User: A tryptophan on a helix, flanked by hydrophobic residues and glutamates, marks this site on an Enterobacterales protein for plasmid-encoded fimbriae regulation. What makes a nanobody better against it?

Target: MMLNRKDADYYLGKEIMLARIRRGALIPAKVNEEHFWLLIGISSIHSEKIIQALRDYLVFGVSRKDVCERYEVNNGYFSTSLNRLSRISQAAAQMVVYYS

Starting nanobody: QVQLQESGGGLVQAGGSLRLSCAASGRLPFNYVLGWYRQAPGKEREFVATILGDSLTYYADSVKGRFTISRDNAKNTVYLQMNSLKPEDTAVYYCAAARLNPLLLLSPGPSSFDYWGQGTQVTVSS

Here is the predicted structure of the unmutated complex.
Amino acid sequence: MMLNRKDADYYLGKEIMLARIRRGALIPAKVNEEHFWLLIGISSIHSEKIIQALRDYLVFGVSRKDVCERYEVNNGYFSTSLNRLSRISQAAAQMVVYYS
Amino acid sequence: QVQLQESGGGLVQAGGSLRLSCAASGRLPFNYVLGWYRQAPGKEREFVATILGDSLTYYADSVKGRFTISRDNAKNTVYLQMNSLKPEDTAVYYCAAARLNPLLLLSPGPSSFDYWGQGTQVTVSS
């Protein structure tokens, strides 16, 4: 029996895309420092306070509460900024196929 | 506008040490790449070391293990500790700073830097 190739190709392509989105996820304490700075470098995030907060959270695993207090960053602003950086990371993970 | 001023250059015997300092007139943001470059007579300006934030460092192969770049945010100053100096380290040393961009991390060429010091001479005698 031959499976419908359009359906099989669609599900394989979706599974590959989801795996790449998972590879782009930014897990607190698990982000390599060089990787973090590359993401910041291609972002439009310029606030020094938010950059330091994101770095300590993602690279060194300082808690969200502590980084927001330490750098006097509003919790909502931190959430928005983290989401922006996460989306950039996810986009980069999807682009990797065009460079390998 | 940031103005950079190097100091600490001089004459030293081979095997000796020097510490270069680079003072900035304005605050150096945490997300700026700070670096040291050098230019020997008749040669192009070459990369020596960079630092980003307070801990992410890169070195030219010719200086690894001998030179250390560091940053003191409280003093708004960047340092280059140069140990085990060789005559081939003789050059004018320049401090540089730039806003972060991805190309600067991967290929730190002099054209990527926005701010430069006037340079300080380091001469290593044999």

Reply: All structures and outcomes here are computed from modelled interfaces, not measured. Numbering is sequential along each chain, with no antibody scheme. That tryptophan, target Trp37, initially meets all three binder loops: Phe30 and Asn31 in CDR1, Leu52 and Leu56 in CDR2, and Leu100 and Leu105 in CDR3.

User: The first step is Leu52Gly/Leu106Tyr. Leu52 rests against target Trp37, while Leu106 in CDR3 only grazes target Leu38. What happens?

Reply: Predicted binding is greatly reduced, so the start remains the running best. The variant cannot be placed reliably, leaving its contacts unknown. Glycine may uncover Trp37 and loosen CDR2, but this step alone cannot separate the changes.

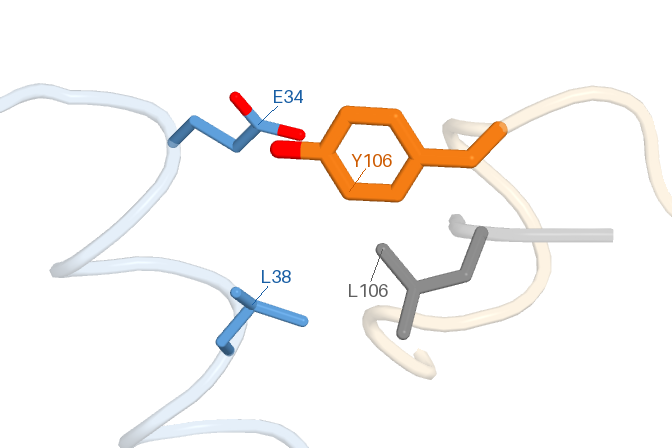
Leu106Tyr, overlaid on the earlier pose near target Glu34 and Leu38, with the old side chain gray, the new one orange and target residues blue. Here and below, any dashes link polar atoms that lie close in one sampled model; the text follows the consensus of the predictions, so the two can differ.

User: What about Leu106Trp, replacing that same glancing contact with target Leu38?

Reply: Predicted binding is essentially unchanged, and the change is dropped. Tryptophan does lie against Leu38, but extra contact at this edge apparently adds little.

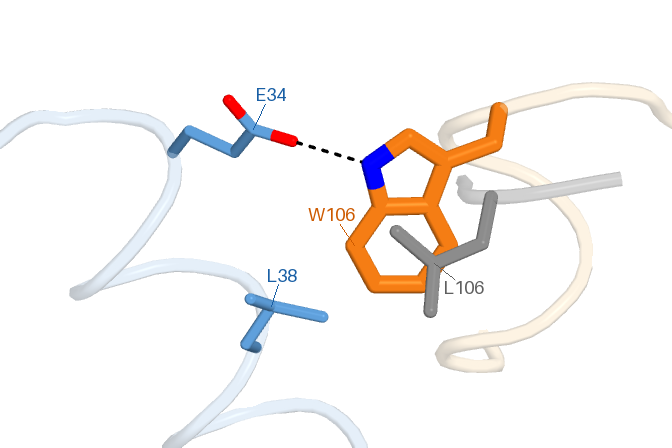
Leu106Trp beside target Glu34 and Leu38.

User: And Leu106Tyr alone, at that position bordering target Leu38?

Reply: It ranks about level with the running best, so leucine stays. Tyrosine contacts target Glu34 and Leu38 and hydrogen-bonds to Glu34. Since it is tolerated alone, Leu52Gly probably caused the first step's loss.

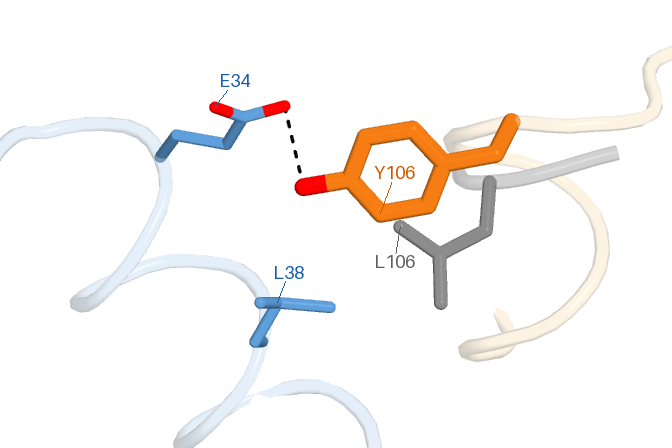
Leu106Tyr beside target Glu34 and Leu38.

User: In CDR3, Pro102 covers target Gly41 and Ile42, and Leu105 meets target Trp37 and Leu38. How does Pro102Ser/Leu105Ile fare?

Reply: Expected affinity hardly moves, and neither change is kept. Isoleucine preserves the leucine's contacts, while serine only brushes target Leu38, Gly41 and Ile42. Proline may contribute little, unless the changes offset each other.

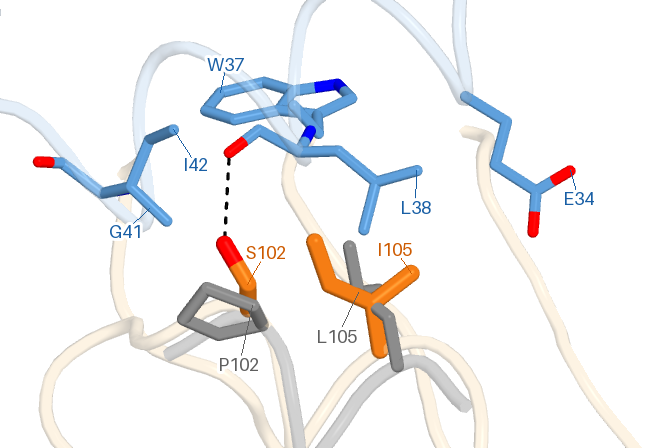
Pro102Ser/Leu105Ile with target Trp37, Leu38, Gly41 and Ile42.

User: What does Leu52Ile/Ser55Arg do in CDR2? Leu52 touches target Trp37, and Ser55 hydrogen-bonds to target Glu33.

Reply: Predicted binding is improved, and both changes enter the running best. Ile52 still meets Trp37, while binder Arg55 lies against target Glu33 and Phe60 and forms a salt bridge with Glu33. Arginine's reach and positive charge plausibly help, although neither change is tested alone.

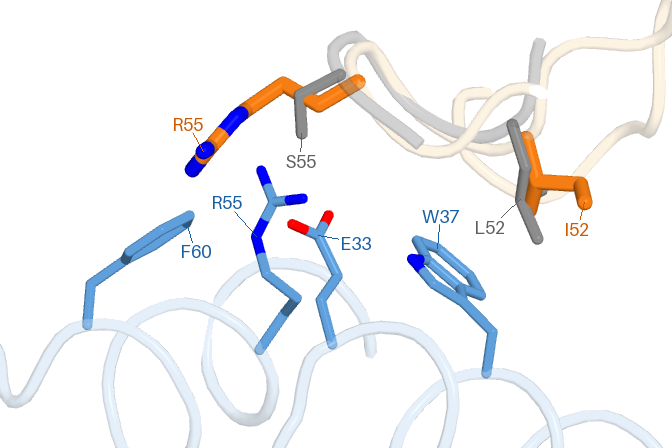
Leu52Ile/Ser55Arg with the target's Glu33, Trp37, Arg55 and Phe60.

User: Leu28 in CDR1 has no lasting contact with the target. What comes of Leu28Ile?

Reply: The variant ranks about the same and is set aside. Isoleucine finds no consistent partner either, which probably explains the indifference.

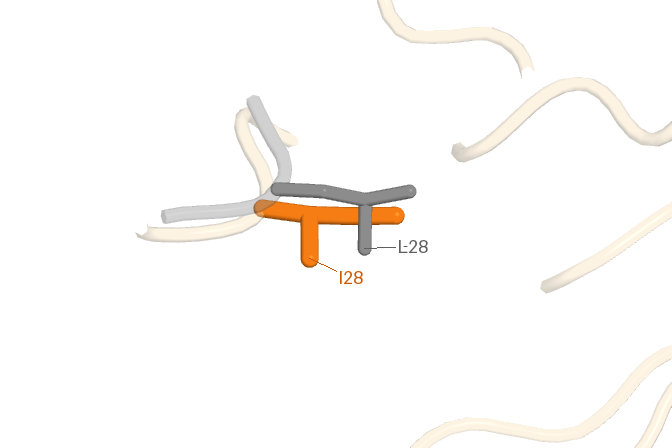
Leu28Ile, with no target residue near enough to draw.

User: Its neighbour Pro29 just skims target Glu48. How about Pro29Asn?

Reply: This is a poorer predicted binder, so proline stays. Asparagine settles against Glu48, and binder Asn31 gains a hydrogen bond to the target's His46 backbone. However, binder Arg27 loses its salt bridge with Glu48, and Asn31 leaves target Ile51. Proline's rigid ring may hold CDR1 in a useful shape.

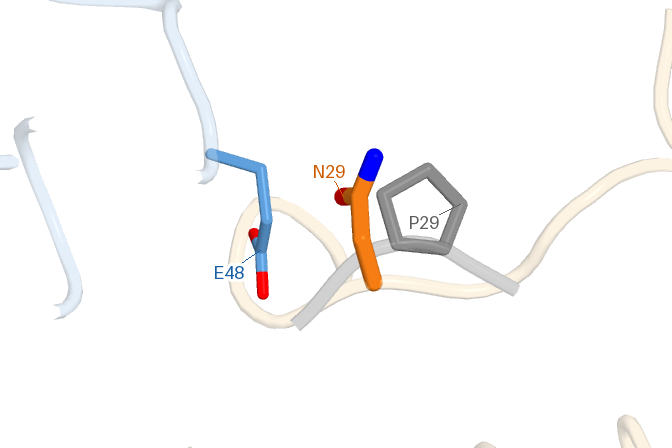
Pro29Asn next to target Glu48.

User: Binder Asn31 sits against target Trp37 and Ile51. What follows from Asn31Thr?

Reply: Predicted binding is about unchanged, and asparagine is retained. Threonine touches the same residues, suggesting that either small polar side chain fits.

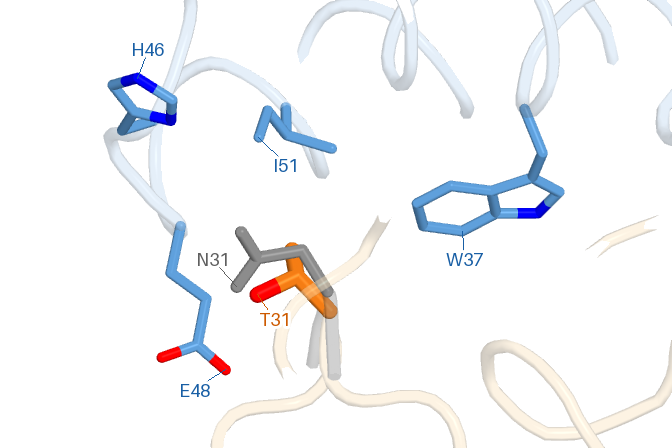
Asn31Thr among target Trp37, His46, Glu48 and Ile51.

User: In CDR3, Leu100 contacts target Trp37, Ile40 and Gly41. What about Leu100Tyr?

Reply: The change is expected to enhance affinity and joins the running best. Tyrosine keeps those contacts and adds a hydrogen bond to the Trp37 backbone, so a ring with a polar tip seems to suit this spot. Elsewhere, binder Pro29 gains contact with target Glu48, and Phe30 with target Ile51. These gains apparently outweigh losing binder Arg55's salt bridge, Pro102's contact with target Ile42 and Leu105's with Trp37.

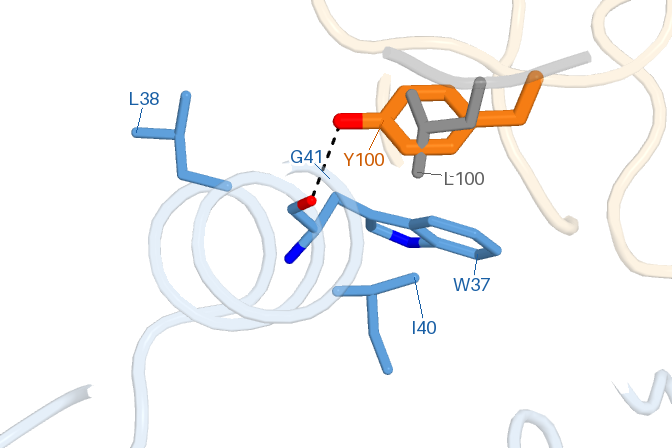
Leu100Tyr with target Trp37, Leu38, Ile40 and Gly41.

User: Next is Phe30Gln/Arg55His. Phe30 touches the target's Trp37, Glu48, Ile51, Gln52 and Arg55, and its backbone hydrogen-bonds to Glu48. The binder's own Arg55 leans on target Phe60. What is the result?

Reply: The pair ranks far worse and is discarded. No dependable bound arrangement emerges. Replacing a well-surrounded aromatic ring with a flexible amide is a likely cause, but the shorter histidine may share responsibility.

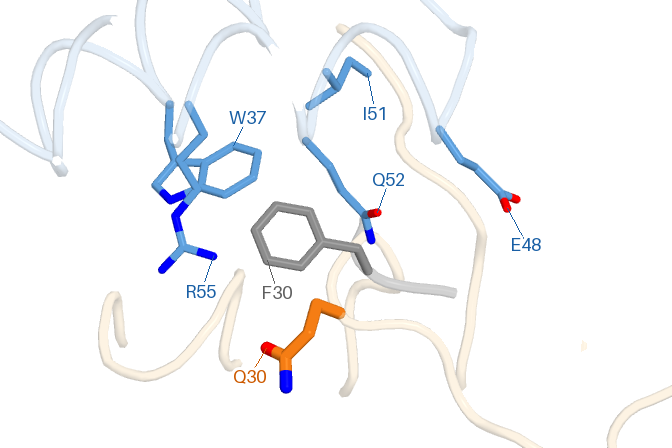
Phe30Gln with the target's Trp37, Glu48, Ile51, Gln52 and Arg55.

User: And Tyr58Arg/Leu105Val? Tyr58 in CDR2 touches and hydrogen-bonds to target Glu34, while Leu105 now rests on target Leu38.

Reply: Together they are predicted to diminish binding, so the running best stands. Despite its complementary charge, arginine scarcely reaches Glu34, while valine contacts Glu34 and Leu38. Losing tyrosine's hydrogen bond may matter, though valine's share is unknown.

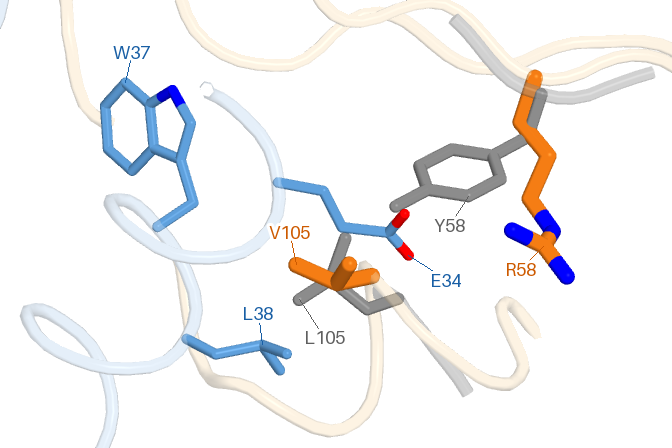
Tyr58Arg/Leu105Val near target Glu34, Trp37 and Leu38.

User: Binder Pro102 currently sits against only target Gly41. What does Pro102Ile do?

Reply: It gives a far better predicted binder, which becomes the running best. Isoleucine spans target Leu38, Gly41 and Ile42. Glycine's lack of a side chain leaves a hollow on a helix, and a branched hydrophobic group probably fills this one well. Binder Leu105 regains target Trp37 as Asn31 loses it. Binder Arg55 touches target Glu33 again, though it also nears the like-charged target Arg55.

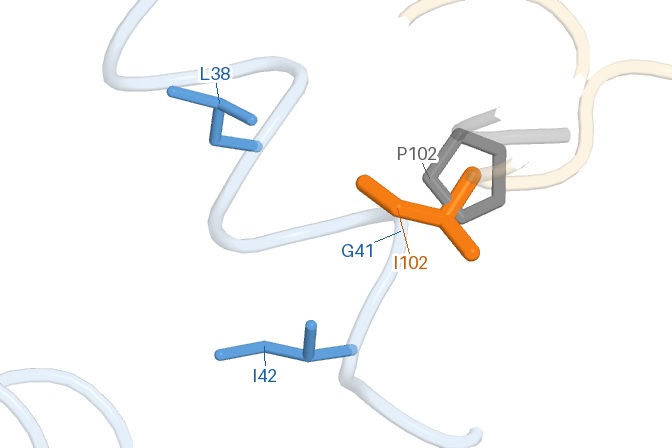
Pro102Ile with target Leu38, Gly41 and Ile42.

User: With Leu105 back against target Trp37 and Leu38, how does Leu105Trp compare?

Reply: It ranks worse and is not kept. Tryptophan meets target Glu34 and Leu38 but misses Trp37, and binder Ile102 loses Leu38. The bulky ring may crowd its neighbour out of place.

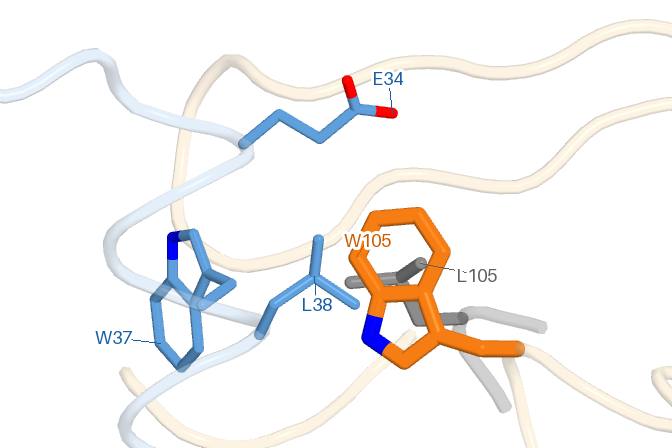
Leu105Trp near target Glu34, Trp37 and Leu38.

User: Binder Leu106 still makes only faint contact with target Leu38. What about Leu106Glu?

Reply: That is expected to reduce affinity sharply, so leucine remains. Glutamate lands near target Glu34, while binder Ile102 loses target Ile42 and Leu105 loses target Trp37, although Asn31 gains target Trp37 and Ile51. Because uncharged tryptophan and tyrosine are tolerated here in earlier steps, repulsion is a likelier reason than size.

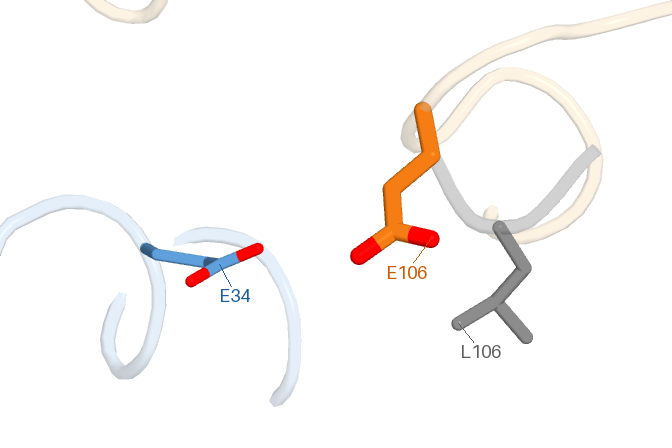
Leu106Glu near target Glu34, with the old binder overlaid on the new pose.

User: What happens with Ile102Tyr, where isoleucine bridges target Leu38, Gly41 and Ile42?

Reply: Predicted binding is reduced, and isoleucine stays. Tyrosine keeps only Gly41. Binder Leu105 loses target Trp37, and Asn31 trades target Glu48 for Trp37 and Ile51. A long, flat ring probably fits this hollow less well than a compact branch.

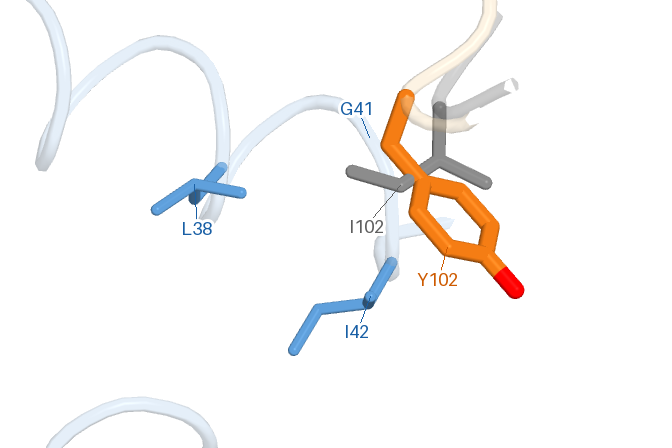
Ile102Tyr with target Leu38, Gly41 and Ile42.

User: And Ile52Val/Leu56Asn? Both CDR2 residues touch target Trp37, and Leu56 also meets target Glu34.

Reply: The result is a poorer predicted binder, and neither change is adopted. Both new residues still reach Trp37, but Asn56 contacts target Glu33 instead of Glu34. Binder Leu105 loses Trp37, while Asn31 gains it and target Ile51. Thinner hydrophobic cover around the tryptophan may be responsible, though neither change can be singled out.

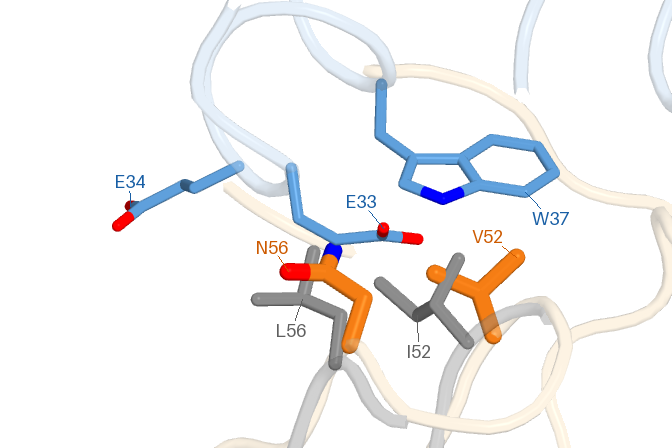
Ile52Val/Leu56Asn near target Glu33, Glu34 and Trp37.

User: Which design is best overall?

Reply: The one carrying Leu52Ile/Ser55Arg/Leu100Tyr/Pro102Ile ranks far better than the start, and its interface is predicted with confidence.

Final nanobody: QVQLQESGGGLVQAGGSLRLSCAASGRLPFNYVLGWYRQAPGKEREFVATIIGDRLTYYADSVKGRFTISRDNAKNTVYLQMNSLKPEDTAVYYCAAARYNILLLLSPGPSSFDYWGQGTQVTVSS

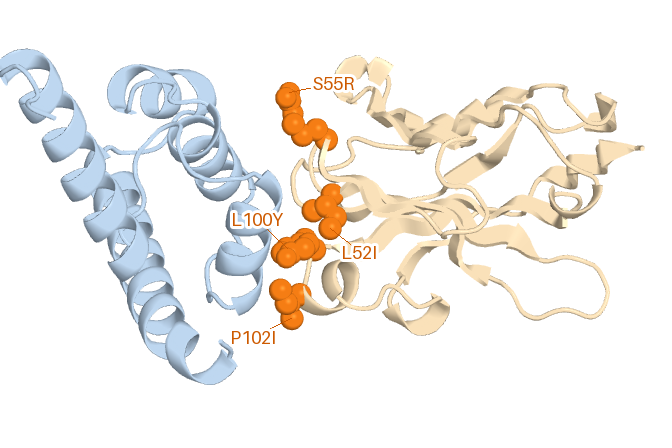
The final complex, with the target pale blue, the binder pale orange and side chains that differ from the start as orange spheres.

User: So what does this target want from a binder?

Reply: The predictions favor hydrophobic cover around target Trp37, supplied by binder Phe30, Ile52, Leu56, Tyr100 and Leu105. The clearest single-change gains lie around target Gly41: a tyrosine at binder position 100 that hydrogen-bonds to the helix backbone, and a compact, branched isoleucine at 102.

Around that core, the modelled interface pairs binder Arg27 with target Glu48, Asp54 with target Arg55, and Tyr58 with target Glu34. Arginine at binder position 55 may help too, although its salt bridge does not persist. Evidence for binder positions 30, 52, 55, 56 and 58 comes from paired changes and is less certain.

In the binder, the predictions favor keeping Pro29 and avoiding bulky rings at 102 and 105, negative charge at 106, and probably glycine at 52 or polar replacements at 30 and 56. Extra contact at the rim does not by itself improve predicted binding, whereas a side chain that fits the hydrophobic face of the helix can.